Researcher: The target is a fibronectin type III domain protein from Archangiaceae.

Target sequence: MDNLGPTVAITSPANGSSVFLSTAIQATAADNNAVTQVVFYDGATVIGTDTSAPYSLNWSTLFVSKGQHTLTARATDSAGNVTTSAPVVVTVH

Starting antibody Fv: VH: QVQLVQSGAEVRKPGASTKVSCKASGYTITDYPMHWVRQAPGQGLEWMGIIDREDGGTTYAQKLQGRVTMTRDTSTSTVYMELSSLRSEDTAVYYCARMDKSENYQVVYLAYWGQGTLVTVSS VL: QSVLTQPSSVSGTPGQRVTISCSGSSSIMGRLSINWYQQLPGTAPKLLIYGNNNRASGVPDRFSGSKSGTSASLAISGLQSEDEADYYCAAWDNSANRYVFGGGTKLTVL

Here is the predicted structure of the unmutated complex.
């Protein structure tokens, strides 16, 4: 029985960086069971889902508010355990 | 209700510059990106670049980088496209077009177009 | 050369259904939401279809769009003489921060 949640981290963009028009958001996720998905968030809003490694999203900021945004990634394993990454704060220009 | 009205046709010599205006009404120009698209006689649509909403950041088509500048004047609700070092192949109709979005902000499209401005570069 | 490829021309007779294709590599088509524009002679382009299959306001339901695999398609049913125009597929490419147009298709109504 897998009782441990997955690990997950946003690897790009870097915390404190700036974004113009769009950016690739990249994450790593690992578990001793299969990771079944990674969901990307801007604050509380889902902005994309990727079900297979390498986990990434081409995130458009064309109509996203300018200023600071907090990005997280949430990984789910095959046992249903969920882990949320450390936040990455970016500035949308 | 949204209208984009462009400046009139121009004739220019090779090596000169042109600055085409696009006056917007029916909305606040800092709320939406504006694109410029040109069309040479008998040819297809060619994207030139975008001036973004709010702080007006720009990006341009690679082949035009260094010759094109997009600006705006919020007090007159007008967006400008300036193309320098004109050549005969720059003869085209130039369009401004406002980008809009679906309810889902992930789908974007050019919903409103100006009437076009013919710029002729005569040798 | 556009990354979106369209036939240079298609033709049909009044009342027919015609389709206009828009193709690209699987990676390009997999990331794009395809919009369609109609350009009547001497006029600015007009949005017909956005996000692959949504009709813009005021567009008759005889215009429809679809996307599958490496291809998107604009279908015009009940073809009318007023449909004679150039048609462009297009999309914003998030990965390249640019708007992309296909080469355009001239539709002739015989």
């Amino acid at each position: 029985m897998d009782n441990l949640g997955p690990t997950v981290a946003i690897t790009s963009p870097a915390n404190g960086s700036s974004v113009f028009l769009s950016t690739a958001i990249q994450a790593t996720a690992a578990d001793n069971n299969a990771v079944t998905q990674v969901v990307f968030y801007d604050g509380a809003t889902v902005i994309g889902t990727d079900t297979s490694a390498p986990y990434s999203l081409n995130w458009s900021t064309l109509f996203v508010s300018k200023g600071q945004h907090t990005l997280t990634a949430r990984a789910t394993d095959s046992a249903g355990n969920v882990t949320t990454s450390a936040p990455v704060v970016v500035t949308v220009h | 209700q949204v209208q984009l009205v462009q400046s009139g046709a121009e004739v220019r010599k090779p090596g000169a510059s042109t600055k085409v205006s696009c006056k917007a009404s029916g909305y606040t120009i800092t709320d939406y990106p504006m694109h410029w698209v040109r069309q040479a006689p008998g040819q297809g649509l060619e994207w030139m670049g975008i001036i973004d909403r709010e702080d007006g950041g720009t990006t341009y088509a690679q082949k035009l980088q260094g010759r094109v500048t997009m600006t705006r004047d919020t007090s007159t609700s007008t967006v400008y496209m300036e193309l320098s070092s004109l050549r005969s192949e720059d003869t085209a109709v130039y369009y401004c077009a406002r980008m809009d979005k679906s309810e889902n902000y992930q789908v974007v499209y050019l919903a409103y177009w100006g009437q076009g401005t013919l710029v002729t570069v005569s040798s | 050369q556009s990354v979106l490829t369209q036939p240079s021309s298609v033709s049909g007779t009044p009342g027919q259904r015609v389709t206009i294709s828009c193709s690209g590599s699987s990676s390009i088509m997999g990331r794009l939401s395809i919009n369609w524009y109609q350009q009547l002679p001497g006029t600015a382009p007009k949005l017909l279809i956005y996000g692959n299959n949504n009709r813009a306001s005021g567009v008759p339901d005889r215009f429809s769009g679809s996307k599958s695999g490496t291809s998107a398609s604009l279908a015009i049913s009940g073809l009318q003489s007023e449909d004679e125009a150039d048609y462009y597929c297009a999309a914003w490419d998030n990965s390249a921060n640019r708007y992309v147009f296909g080469g355009g298709t001239k539709l002739t109504v015989l």

Modeller: Every structure and outcome here comes from computing and comparing predicted interfaces, and none is measured.

Researcher: With sequential numbering, H: and L: for the heavy and light chains, and target residues unprefixed, the first step is H:Pro33→Trp with H:Lys101→Leu. What happens?

Modeller: Both original residues, in CDR-H1 and CDR-H3 respectively, rest against Phe63 in a target loop. The variant comes out far behind in the prediction, so the start remains the reference. It has no reliable placement; tryptophan may be too bulky here.

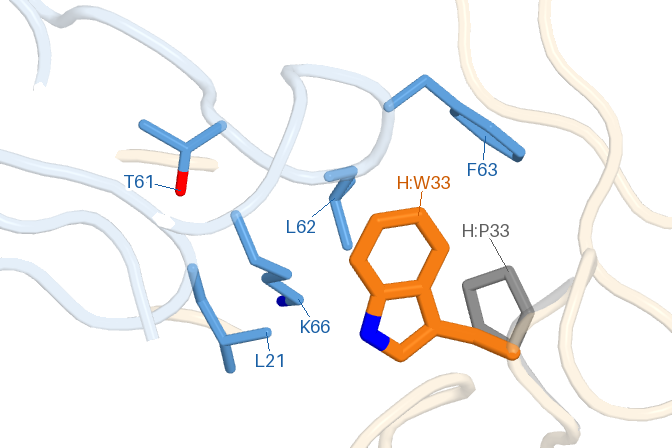
H:Pro33→Trp is overlaid on the reference pose near Leu62 and Phe63, with the old side chain gray, the new orange and target residues blue. The close-ups each come from a single predicted structure, whose polar contacts are dashed; only those that persist from model to model count as bonds in the text.

Researcher: What about H:Glu54→Asp with H:Asp55→Ser, in CDR-H2?

Modeller: H:Glu54 lies against Lys66, while H:Asp55 grazes Lys66 and His93. The result is about level, and the reference stays. H:Asp54 still meets Lys66 and H:Ser55 brushes His93, so keeping an acid beside the lysine may suffice.

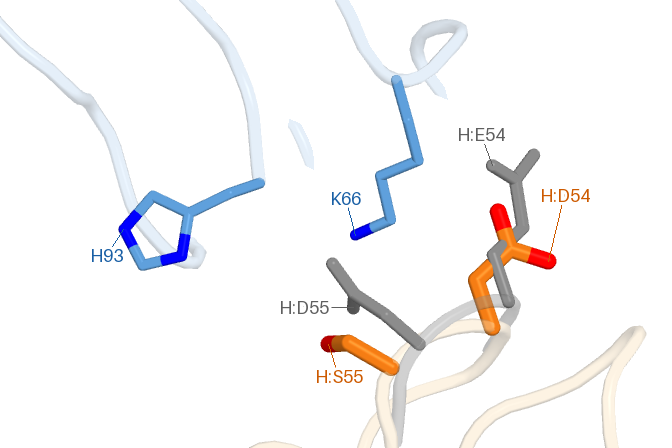
H:Glu54→Asp and H:Asp55→Ser appear with Lys66 and His93.

Researcher: And H:Tyr32→Leu with H:Asp52→Asn?

Modeller: H:Tyr32, in CDR-H1, touches Phe63. H:Asp52, in CDR-H2, meets Phe20 and Leu21 and forms a salt bridge with Lys66. This pair falls far behind the reference. Its pose is uncertain, but losing both an aromatic ring and a complementary charge could explain the drop.

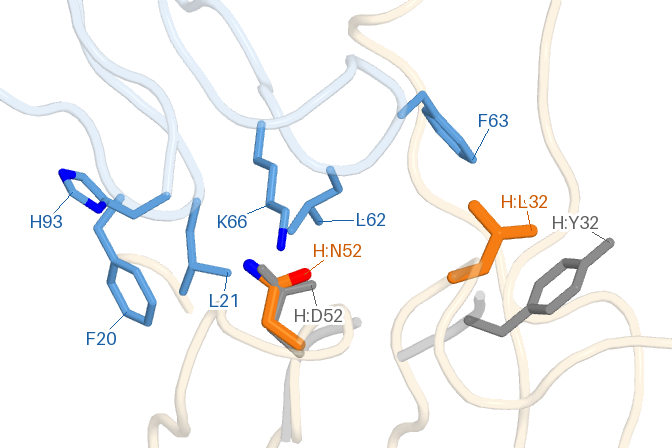
H:Asp52→Asn and H:Tyr32→Leu are shown with Phe20, Leu21, Phe63 and Lys66.

Researcher: How does H:Tyr32→Ser fare with L:Asn94→Arg?

Modeller: The tyrosine borders Phe63. L:Asn94, in CDR-L3, touches strand residues Ser22 and Ser60, with a backbone hydrogen bond to Ser22. The prediction puts this variant behind and leaves its contacts unclear. Serine may cover Phe63 poorly, or arginine may crowd the strands.

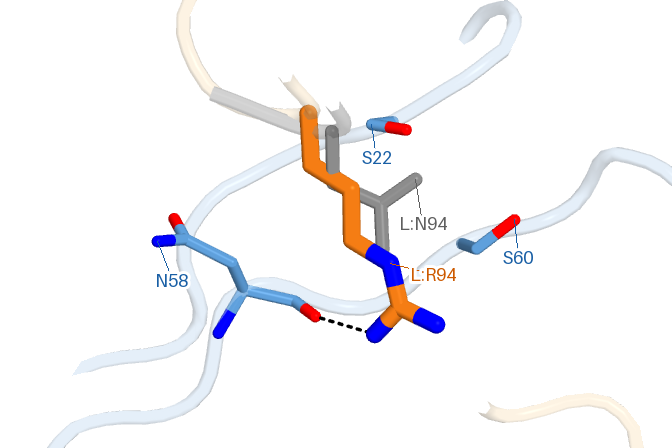
L:Asn94→Arg appears with Ser22, Asn58 and Ser60.

Researcher: What if H:Tyr32→Leu accompanies H:Asp52→Ala?

Modeller: These again replace the ring beside Phe63 and the acid paired with Lys66. The design lands far behind, with no dependable pose. Alanine, like asparagine, cannot form the salt bridge, though the leucine shared by both variants could also be responsible.

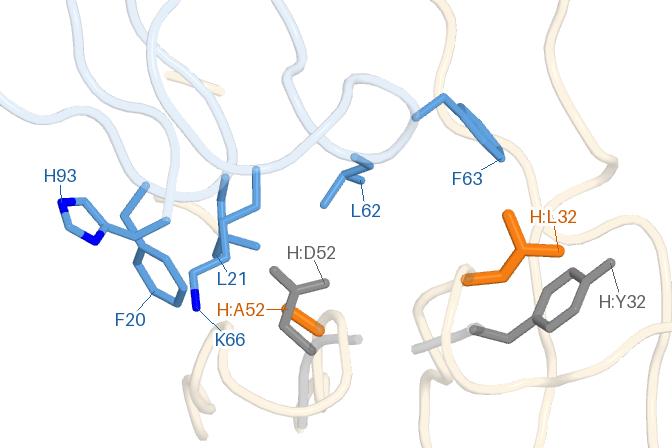
H:Asp52→Ala and H:Tyr32→Leu are drawn with Phe20, Leu21, Phe63 and Lys66.

Researcher: What follows from H:Arg53→Trp and H:Val108→Leu?

Modeller: H:Arg53, in CDR-H2, hydrogen-bonds to the backbone of Thr61, Leu62 and Val64 and touches Phe63, despite the like charge of nearby Lys66. H:Val108, in CDR-H3, meets Leu62 and Phe63. The pair comes out behind. Its placement is unsure, but tryptophan probably cannot reproduce arginine's hydrogen-bond network.

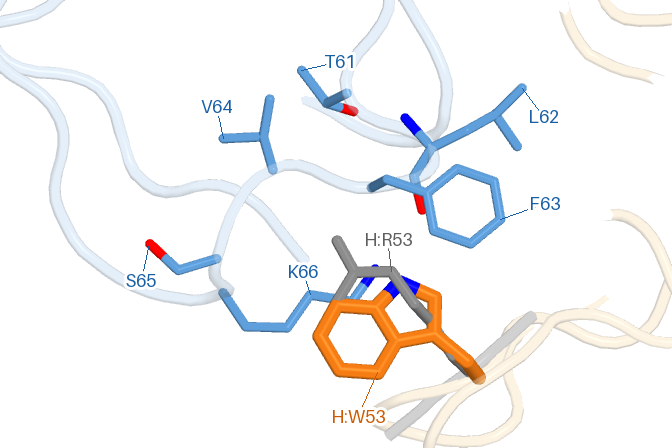
H:Arg53→Trp is overlaid on the reference pose beside the loop from Thr61 to Lys66.

Researcher: And H:Tyr32→Leu with H:Glu54→Tyr?

Modeller: The originals contact Phe63 and Lys66, respectively. This variant trails far behind, without a trustworthy arrangement. The recurring leucine is suspect, although removing an acid beside Lys66 may also cost something.

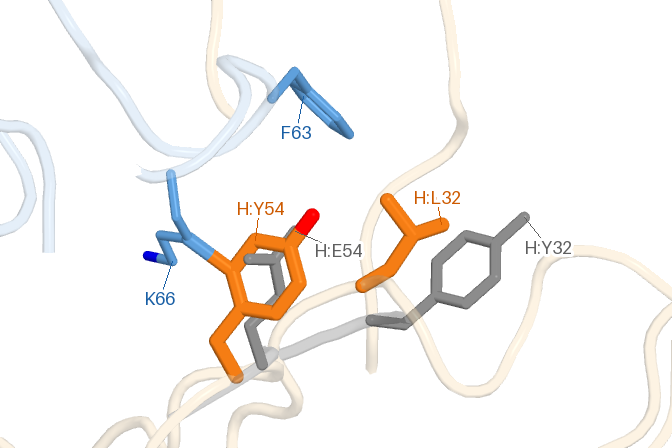
H:Glu54→Tyr and H:Tyr32→Leu appear with Phe63 and Lys66.

Researcher: How about H:Asp52→Trp with H:Lys101→Tyr?

Modeller: The aspartate pairs with Lys66 beside Phe20 and Leu21, and the lysine leans on Phe63. The starting design stays ahead. The variant's contacts are unresolved, but a large ring replacing the small acid plausibly adds crowding while sacrificing the salt bridge.

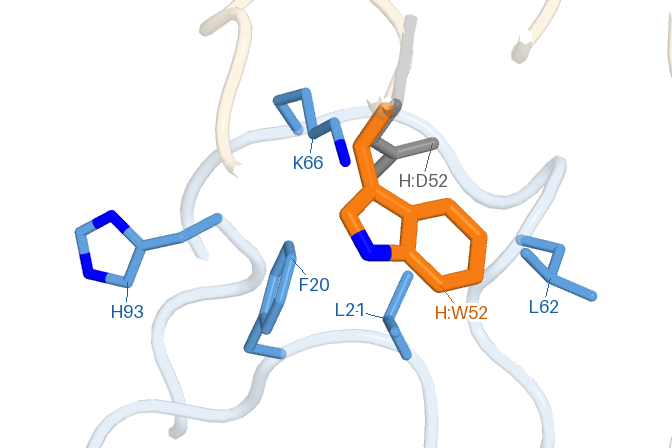
H:Asp52→Trp is overlaid on the reference pose near Phe20, Leu21 and Lys66.

Researcher: What do H:Asp100→Glu and H:Tyr105→Ile do in CDR-H3?

Modeller: Both originals only graze Phe63, with the tyrosine also brushing Ile47 and Ser60. The pair comes out ahead and becomes the reference. H:Glu100 remains peripheral, while H:Ile105 settles against Phe63 and Val64. Neighbouring H:Gln106 now touches Ser60 and hydrogen-bonds to its backbone. A branched aliphatic side chain may fit this hydrophobic loop better, though neither substitution is isolated.

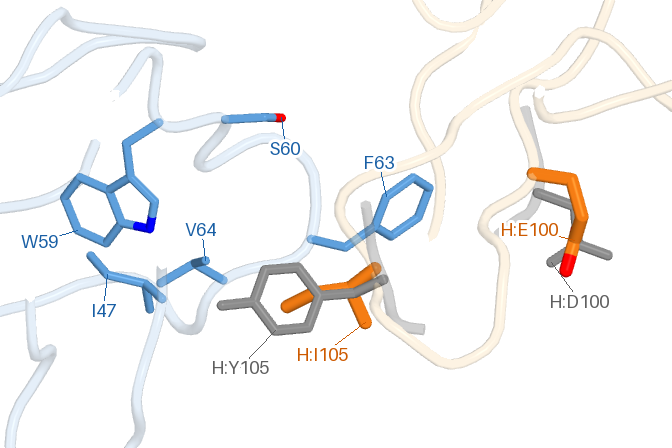
H:Tyr105→Ile and H:Asp100→Glu are shown with Ser60, Phe63 and Val64.

Researcher: What about H:Ile50→Thr with H:Asp52→Pro?

Modeller: Both CDR-H2 residues touch Leu21, and the aspartate also engages Phe20 and Lys66. The variant falls far behind the new reference and cannot be placed reliably. Reduced hydrophobic cover, the missing charge or proline's backbone constraint could each contribute.

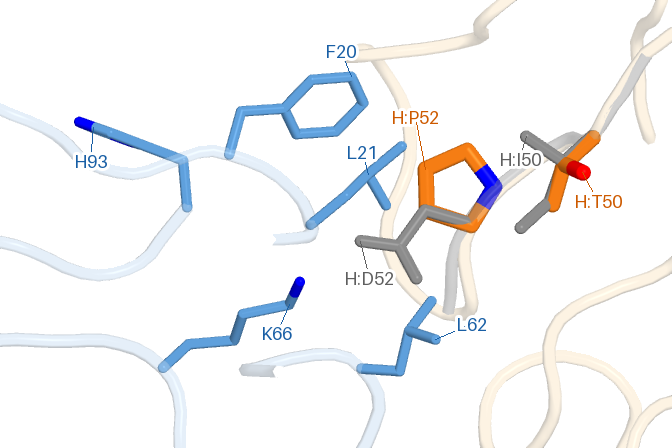
H:Asp52→Pro and H:Ile50→Thr are overlaid on the reference pose near Phe20, Leu21 and Lys66.

Researcher: And H:Tyr32→Phe with H:Pro33→Gly?

Modeller: Both originals sit against Phe63. The prediction leaves this pair far behind. Neither replacement keeps consistent contact, and the antibody shifts. H:Asp52 loses Leu21 and its Lys66 salt bridge, while H:Glu54 gains a bridge to that lysine. H:Arg53 trades its hydrogen bond to the Thr61 backbone for one to that of His93. Glycine may loosen CDR-H1, or the tyrosine hydroxyl may matter.

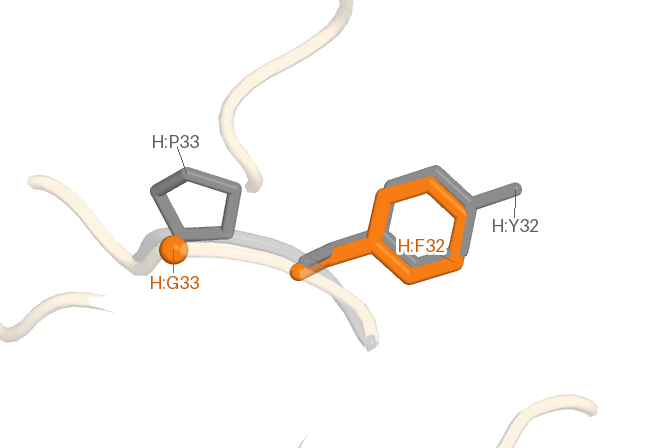
H:Pro33→Gly and H:Tyr32→Phe are shown with the reference antibody overlaid on the variant's pose.

Researcher: How does H:Ile105→Val do with L:Ser95→Ile?

Modeller: H:Ile105 contacts Phe63 and Val64; L:Ser95, in CDR-L3, skims Asn58. It is roughly a tie, so neither is kept. L:Ile95 rests on Asn58, but H:Val105 reaches only Phe63, and L:Asn94 loses its packing against Ser22 and Ser60. Gains and losses may cancel.

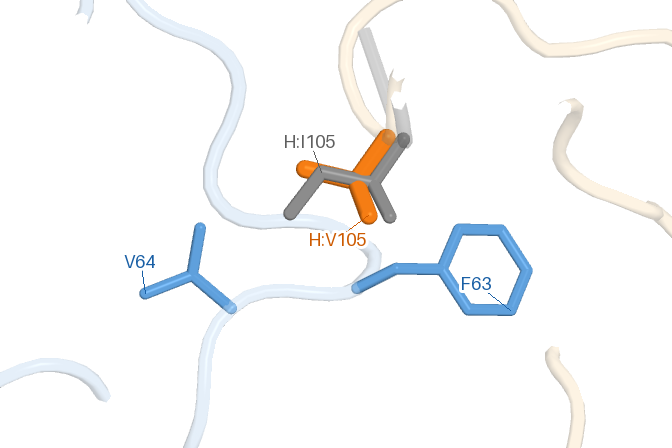
H:Ile105→Val appears with Phe63 and Val64.

Researcher: What happens with H:Tyr32→Val and L:Asn97→Leu?

Modeller: The tyrosine adjoins Phe63. L:Asn97, in CDR-L3, touches Leu21 and hydrogen-bonds to Ser22 and the backbone of Phe20 and Ser22. This design ends up far behind, its pose uncertain. Leucine's side chain cannot make those bonds, which may compound the loss of the ring.

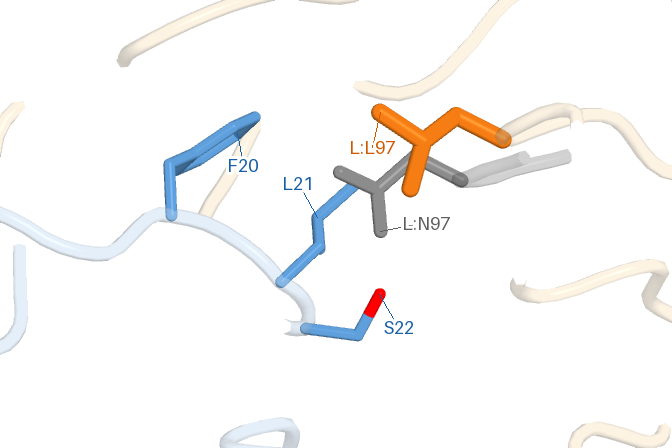
L:Asn97→Leu is drawn with Phe20, Leu21 and Ser22.

Researcher: And H:Lys101→Ser with L:Asn94→Val?

Modeller: The lysine lies against Phe63, the asparagine against Ser22 and Ser60. This step moves ahead, and both substitutions enter the reference. H:Ser101 retains the Phe63 contact, while L:Val94 meets Ser22, Asn58 and Trp59. Compact valine may suit the strand surface, and lysine's length may be unnecessary, but their contributions cannot be separated.

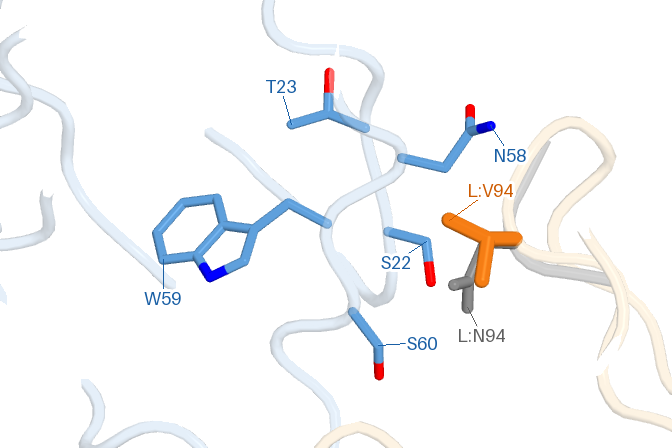
L:Asn94→Val appears with Ser22, Asn58, Trp59 and Ser60.

Researcher: What about H:Glu54→Asp with L:Arg31→Lys?

Modeller: H:Glu54 touches Lys66, and L:Arg31, in CDR-L1, touches Asn58. The prediction puts the pair ahead, making it the reference. Both contacts persist, and L:Lys31 adds a hydrogen bond to Ser56 on a target strand. That bond may explain the gain, since H:Asp54 appeared earlier in a level result, though with a different partner and background.

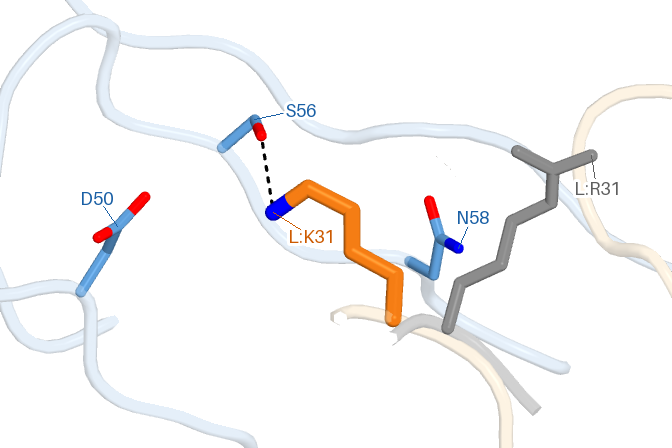
L:Arg31→Lys is shown with Asp50, Ser56 and Asn58.

Researcher: Which design is best overall?

Modeller: The one carrying H:Glu54→Asp, H:Asp100→Glu, H:Lys101→Ser, H:Tyr105→Ile, L:Arg31→Lys and L:Asn94→Val comes out far ahead of the start, with a confidently predicted interface.

Its sequence: VH: QVQLVQSGAEVRKPGASTKVSCKASGYTITDYPMHWVRQAPGQGLEWMGIIDRDDGGTTYAQKLQGRVTMTRDTSTSTVYMELSSLRSEDTAVYYCARMESSENIQVVYLAYWGQGTLVTVSS VL: QSVLTQPSSVSGTPGQRVTISCSGSSSIMGKLSINWYQQLPGTAPKLLIYGNNNRASGVPDRFSGSKSGTSASLAISGLQSEDEADYYCAAWDVSANRYVFGGGTKLTVL

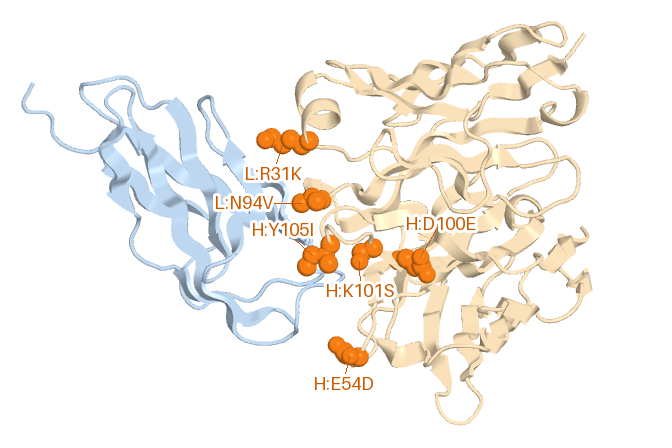
The whole final complex shows the target pale blue, the antibody pale orange and the substituted side chains as orange spheres.

Researcher: What does this target want from a binder?

Modeller: The predictions favor hydrophobic cover on its loops. H:Tyr32, H:Pro33, H:Met99, H:Ile105 and H:Val108 surround Phe63, while H:Ile50, H:Thr59 and L:Trp92 cover Leu21. Around these they favor matched polar groups: acids at H:52 and H:54 beside Lys66, and H:Arg53, H:Gln106 and L:Asn97 bonding to the target's backbone. A small residue at H:101, valine at L:94 and lysine at L:31 also belong to favored pairs.

They disfavor pairs that replace H:Tyr32 or H:Pro33, remove the charge at H:52, or put hydrophobic residues at H:53 or L:97. Because every step pairs substitutions, each single-position preference remains an inference.